How does a small protein grip a surface where greasy patches are interleaved with charged and polar groups? That was the problem posed by this site on an IrrE N-terminal-like domain-containing protein from Micrococcales. Its helices and loops set aromatic rings, alanines and a proline beside glutamates, glutamines and arginines, all of which a binder had to accommodate.

The target sequence: MEDMLDVARERGVRVAWRDLGRRNGEYHSTGLIVLNPKRSLTVQRVTLAHELGHARYGHTWTEDAAAHRRNERLADEHAAALLIGVGEYAAAERTVGPHLGALARELGVTAQIVEAWQRLAQRTRRIA

The starting design, an 86-residue helical minibinder: MKELTKVVVKFFYKNSGQDGKSKKEIRRSLKKLKKAIEKGEKSDDKKERKIAKKLGKILKKMEKAFKKYGRLPFTLLLELVDALND

The two are predicted to dock like this:
């Protein structure tokens, strides 16, 4: 958690906490990320990294479903790059095997972030 | 070399997703990859033989991991495509 708070500080992004009901967090283009304190610390850390992705790319609200899905995918991939090192991933896979749940627990993230990490690694490999 | 590269790339994209493939589908993919690697190891092209030998080592690890876990480790899938760049 402190690691992502440090990143937010470095980027000039403010972080606040409010009960957001069913939502995990939100990003305001004024440079504010709001986290839901009702979520586990793991979910809050993952959410902060995700919202930092929106801040980094300047994503704004859109009614375009395809643009929204792309923005969410990019934000998750950004979060995965912040949260998981290449060496850290390889060590986790050697220790607990290749299943997403085990990897997520070992890496201290969600299964969705592990998937995003794999998609990013797949997409950025120099092949065909 | 072009055929071996195509088989490895197809294998990578087919098996690197999270869409849950059956064990039978994974075994079928491994068999196709093994045949292409064995052919490359006997190629008249020295570069193809070198790459195929490296891929063969990775395939052995992948077969062992599949027997143990029922899944292909993502790091080994990355090693396969990385080997094409040697």

All structures and outcomes here came from computation, and none was measured in an experiment. Each mutant was made from, and compared with, the best design so far, called the baseline.

The first mutant changed S to L at position 16, T to V at 75 and N to Y at 85. The old residues hydrogen-bonded to the target's Q122, E93 and R126 backbone, respectively. The combination was predicted to be strongly deleterious. Binder L16 and V75 stayed in contact without side-chain hydrogen bonds, while Y85 found no stable partner. A bulky ring may have been a poor substitute for a small amide that bonded to backbone.

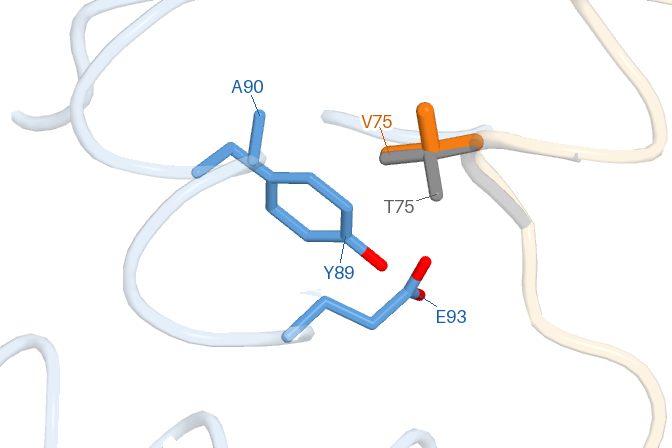
T to V at position 75 beside target Y89, A90 and E93, with the old side chain gray, the new one orange and target residues blue. The close-ups each come from a single predicted structure, whose polar contacts are dashed; only those that persist from model to model count as bonds in the text.

Next came Y to F at position 69, P to I at 73 and D to Y at 82. The tyrosine had lain along target G97, P98 and H99, the proline had touched E93, and the aspartate had formed a salt bridge with R125. These edits were expected to reduce affinity sharply. The mutant could not be placed reliably on the target, so its contacts were unknown, though losing a charge pair and a rigid proline was a plausible cause.

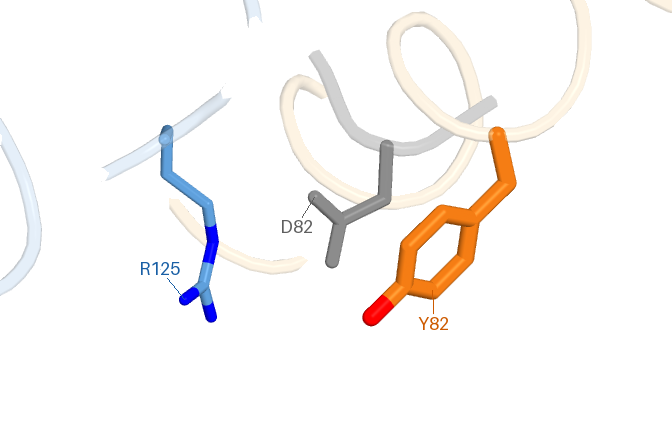
D to Y at position 82 near target R125, with the mutant laid onto the baseline's pose.

A single edit, R to L at position 71, replaced a binder loop residue that rested against target H99. It was predicted to be beneficial, and the mutant became the baseline. The leucine touched target P98 as well as H99, and binder P73 shifted its contact from E93 to P98. A compact hydrocarbon probably suited the rings of this target loop better than a long, charged chain.

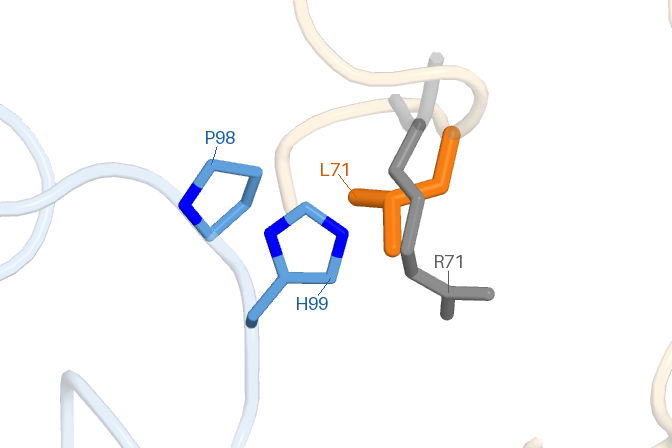
R to L at position 71 beside target P98 and H99.

Another mutant combined Y to T at position 13, L to I at 71 and P to Y at 73. Binder Y13 had covered target Q122 and I127, L71 had met P98 and H99, and P73 had touched P98. A large loss of affinity was expected. The threonine only grazed target I127 and the isoleucine lost H99, although the new tyrosine reached E93 and P98. Thinner packing in separate patches may have added up.

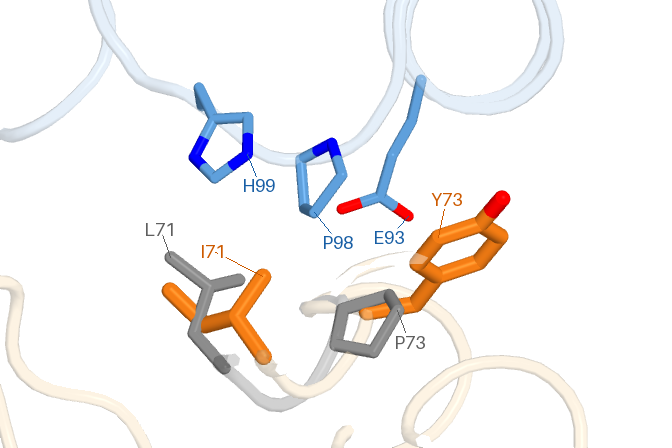
P to Y at position 73 and L to I at 71, with target E93, P98 and H99.

The edits I to V at position 51, L to I at 72 and T to M at 75 followed. Of the old residues, only the threonine had steadily touched the target, at Y89, A90 and E93. This set was expected to enhance affinity, and all three edits were carried forward. Methionine gave up the side-chain hydrogen bond to target E93 but kept the backbone one and the same neighbors. It may have filled the patch better, though the other edits could have helped by adjusting the binder's fold.

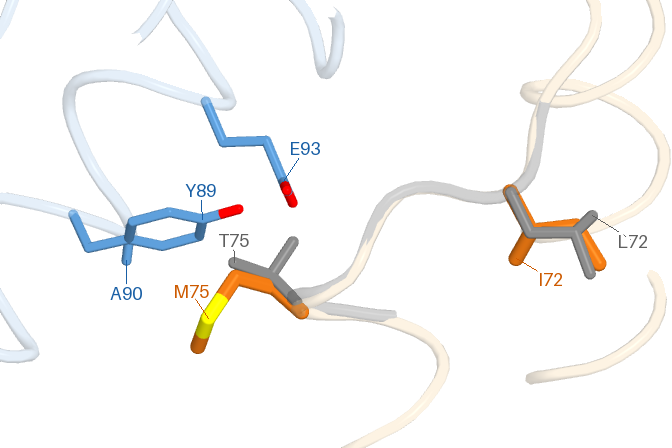
T to M at position 75 and L to I at 72, with target Y89, A90 and E93.

On that baseline came S to Q at position 16, Q to Y at 18 and P to M at 73. The serine had hydrogen-bonded to target Q122, the glutamine had bonded to Q118 while touching L100 and E115, and the proline had met E93 and P98. The prediction was strongly deleterious. The binder shifted, and its Q16 and Y18 merely brushed the target, suggesting that the larger side chains did not fit the original arrangement.

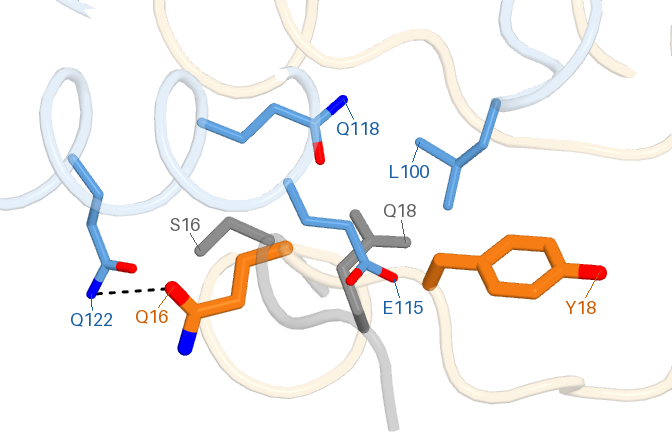
Q to Y at position 18 and S to Q at 16, with target L100, E115, Q118 and Q122.

Three residues with no lasting target contact were then changed: D to R at position 19, E to L at 41 and K to R at 50. Together the edits were predicted to be neutral, so the baseline stood. Binder R19 formed a salt bridge with target E115, but binder Q18 lost its contact with that glutamate, perhaps cancelling the gain.

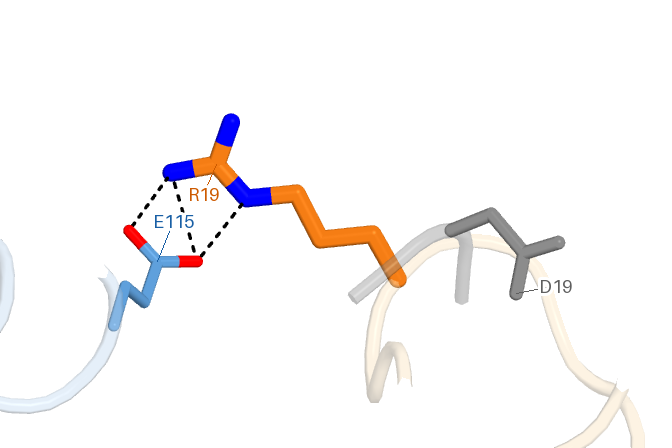
D to R at position 19 in the triple mutant, beside target E115.

D to R at position 19 was also tried alone, again replacing an aspartate with no steady target partner. Affinity was expected to stay about the same, and the edit was not kept. The bridge to target E115 reappeared, while binder Q18 let go of E115 and Q118 and bonded to the P98 backbone. The charge pair seemed to reshuffle contacts without a net benefit.

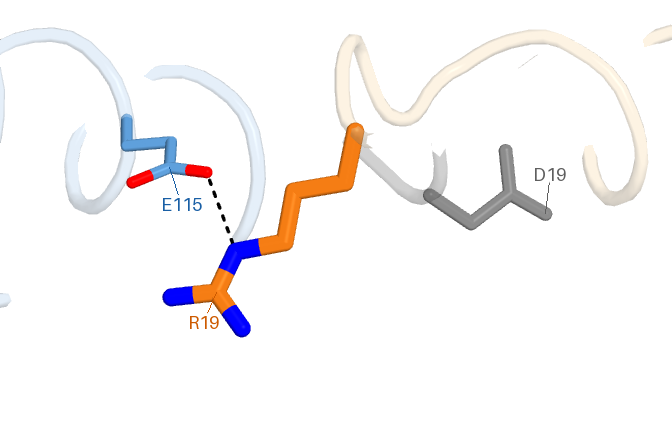
D to R at position 19 alone, beside target E115.

In the binder's fourth helix, a mutant changed M to L at position 75, D to E at 82 and N to L at 85. The methionine had sat on target Y89, A90 and E93, the aspartate had paired with R125, and the asparagine had bonded to the A128 backbone. The edits were predicted to be highly deleterious. Binder L75 and E82 kept their predecessors' partners, whereas L85 leaned on target R126 and I127 without a hydrogen bond. That loss may have mattered, as may the loss of binder Q18's bond to target Q118.

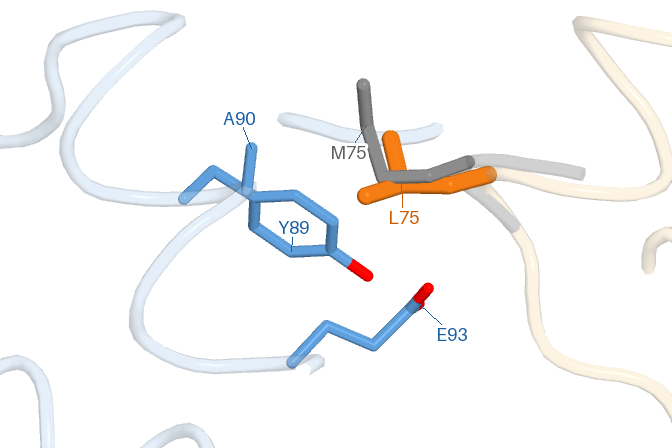
M to L at position 75, with target Y89, A90 and E93.

E to K at position 63 reversed a charge in the binder's third helix, away from the target. The edit was predicted to be neutral and was left behind. The lysine made no stable contact either, which probably explained the indifference.

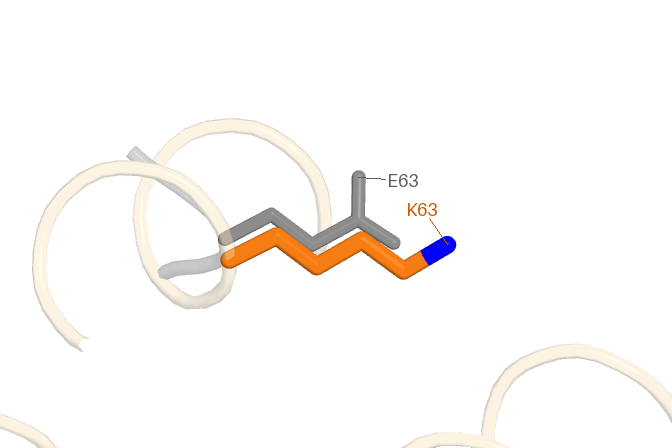
E to K at position 63, with no target residue close enough to draw.

The next mutant carried Y to N at position 13, L to I at 30 and K to E at 61. Only the tyrosine had been at the interface, against target Q122 and I127. Reduced affinity was expected. The asparagine hydrogen-bonded to target Q122, but both it and binder F12 lost I127, although binder V9 gained that contact. A small polar group apparently could not replace the ring's cover over this hydrophobic residue.

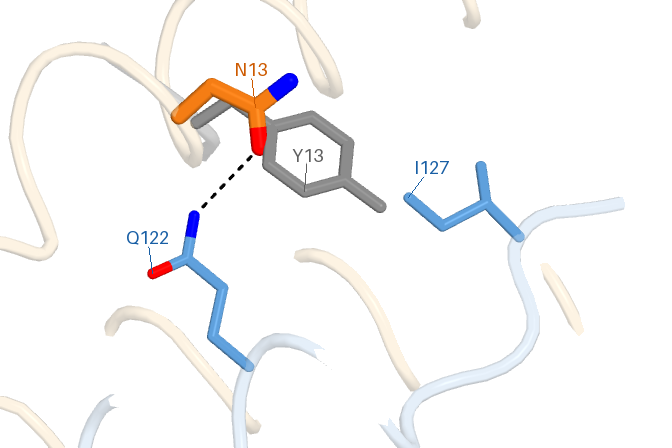
Y to N at position 13, with target Q122 and I127.

G to N at position 17, D to R at 19 and A to G at 65 all replaced residues lacking a steady hold on the target. The trio was predicted to be beneficial and entered the baseline. Binder R19 now lay against target L100 and E115 in addition to forming the salt bridge, taking over packing from binder Q18. Neither N17 nor G65 engaged the target. Since the arginine alone had been neutral, one or both may have helped it settle into place.

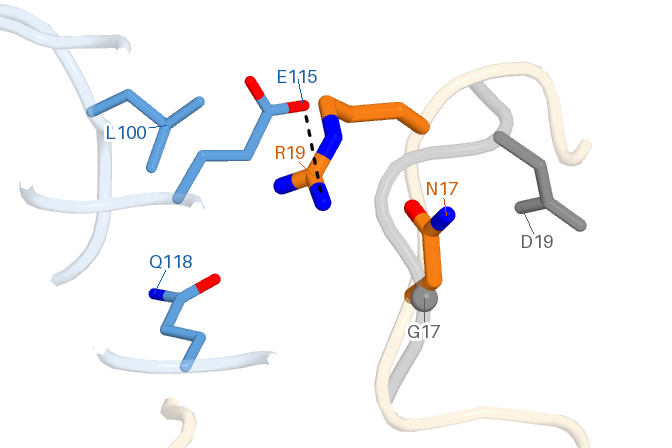
D to R at position 19 and G to N at 17, with target L100, E115 and Q118.

Then came R to K at position 19, L to K at 71 and M to I at 75. On the target, the arginine had held L100 and E115, the leucine P98 and H99, and the methionine Y89, A90 and E93. These edits were expected to reduce affinity. Binder K71 and I75 kept the same partners, but K19 lost the salt bridge and scarcely reached target E115. Positive charge may not have sufficed without arginine's reach and flat head group, though the other edits could share the blame.

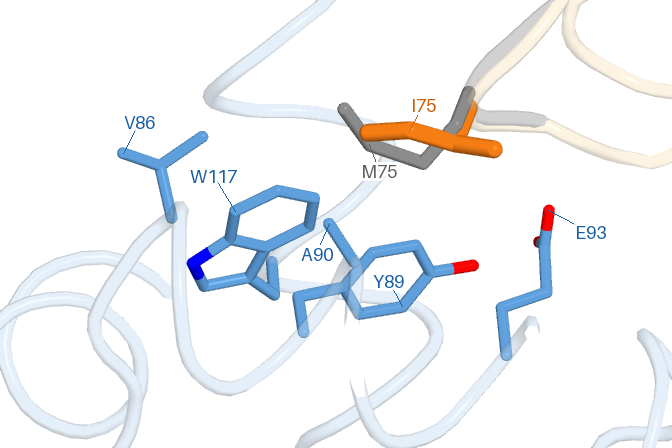
M to I at position 75, with target Y89, A90, E93 and W117.

Another mutant changed M to R at position 75, L to W at 84 and N to F at 85. The methionine had occupied the patch around target Y89, the leucine had skimmed I127 and A128, and the asparagine had bonded to the R126 and A128 backbone. Affinity was predicted to fall steeply. Binder R75 paired with target E93 but left Y89 and A90 and approached the like-charged R94. Neither new aromatic ring held the target. Lost packing, repulsion and missing hydrogen bonds were all plausible costs.

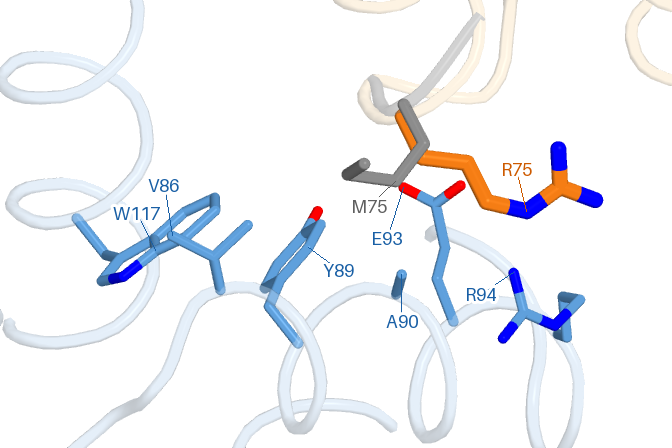
M to R at position 75, with target Y89, A90, E93 and R94.

F to H at position 74 was combined with V to Y at 81 and N to Y at 85. The phenylalanine had nestled among target Y89, W117, Q118 and A121, the valine had touched I127, and the asparagine had bonded to the nearby backbone. The mutant was predicted to be severely deleterious. Histidine bonded to the target's Q118 backbone but lost W117 and A121, while binder Y81 moved to target R125 and binder Y85 disengaged. The smaller, polar ring probably suited that largely hydrophobic pocket poorly, although its effect was not isolated.

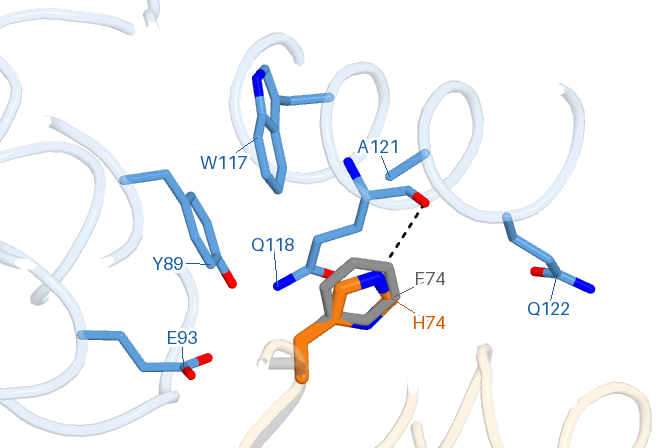
F to H at position 74, with target Y89, W117, Q118 and A121.

Y to F at position 13 removed the hydroxyl from a ring lying on target Q122 and I127. No real change in affinity was expected, and the baseline kept its tyrosine. Phenylalanine made the same contacts, implying that the ring did the work.

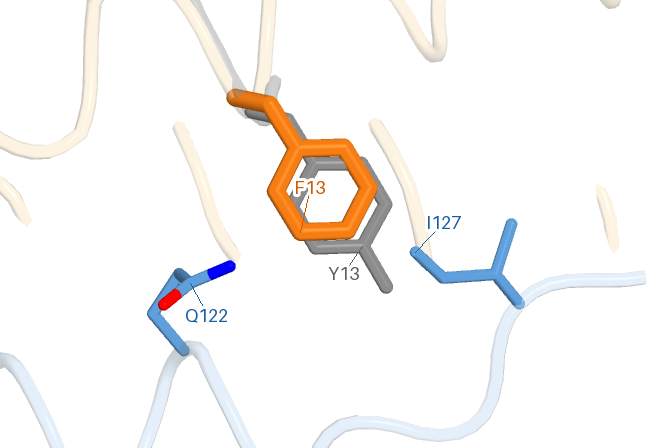
Y to F at position 13, with target Q122 and I127.

A further mutant changed F to Q at position 12, R to H at 19 and P to R at 73. On the target, the phenylalanine had touched Q122 and I127, the arginine L100 and E115, and the proline E93 and P98. The edits were expected to reduce affinity greatly. The binder moved, leaving its Q12 and H19 with only glancing contacts and its R73 paired with target E10, outside the original site. Removing several supports at once probably unseated it.

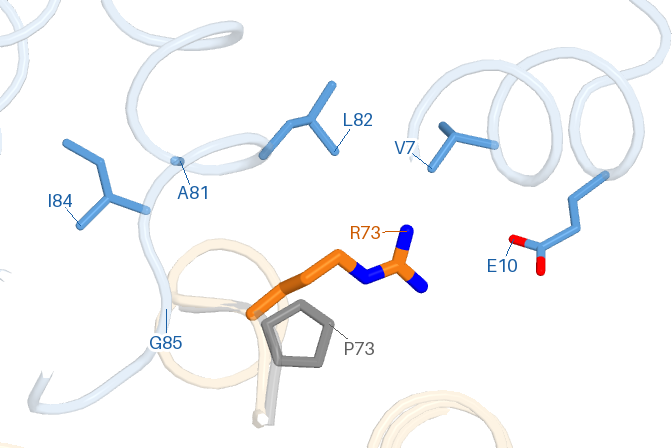
P to R at position 73 near target V7, E10, L82 and I84, with the old binder laid onto the new pose.

The best design overall was the mutant that introduced N17, R19 and G65, on top of the inherited V51, L71, I72 and M75. Together, these edits were expected to enhance affinity greatly over the starting design, and the interface was modelled with confidence.

Its sequence: MKELTKVVVKFFYKNSNQRGKSKKEIRRSLKKLKKAIEKGEKSDDKKERKVAKKLGKILKKMEKGFKKYGLIPFMLLLELVDALND

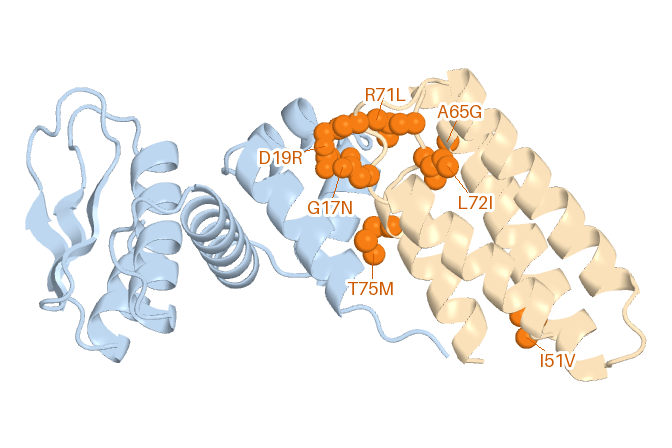
The final complex, with the target pale blue, the binder pale orange and side chains that differ from the start shown as orange spheres.

The predictions favored a binder with a nonpolar center: F74 in the pocket lined by target Y89, W117 and A121, M75 over target Y89 and A90, and L71, flanked by Y69 and P73, on the target loop around P98 and H99. Leucine at 71 was the only edit predicted to help on its own. In the binder's first helix, the predictions favored aromatic rings at 12 and 13 against target Q122 and I127, with either tyrosine or phenylalanine serving at 13.

Around that center, they favored polar side chains with well-placed partners: binder D82 opposite target R125, N85 bonding to the backbone of the target's tail, and R19 both packing on and pairing with target E115. They disfavored mutants that shrank the aromatic rings, replaced P73, put a positive charge at 75 near target R94, or swapped N85 for a bulky hydrophobic or aromatic residue. Each of those warnings came from edits made in combination, so the share owed to any one position remained uncertain.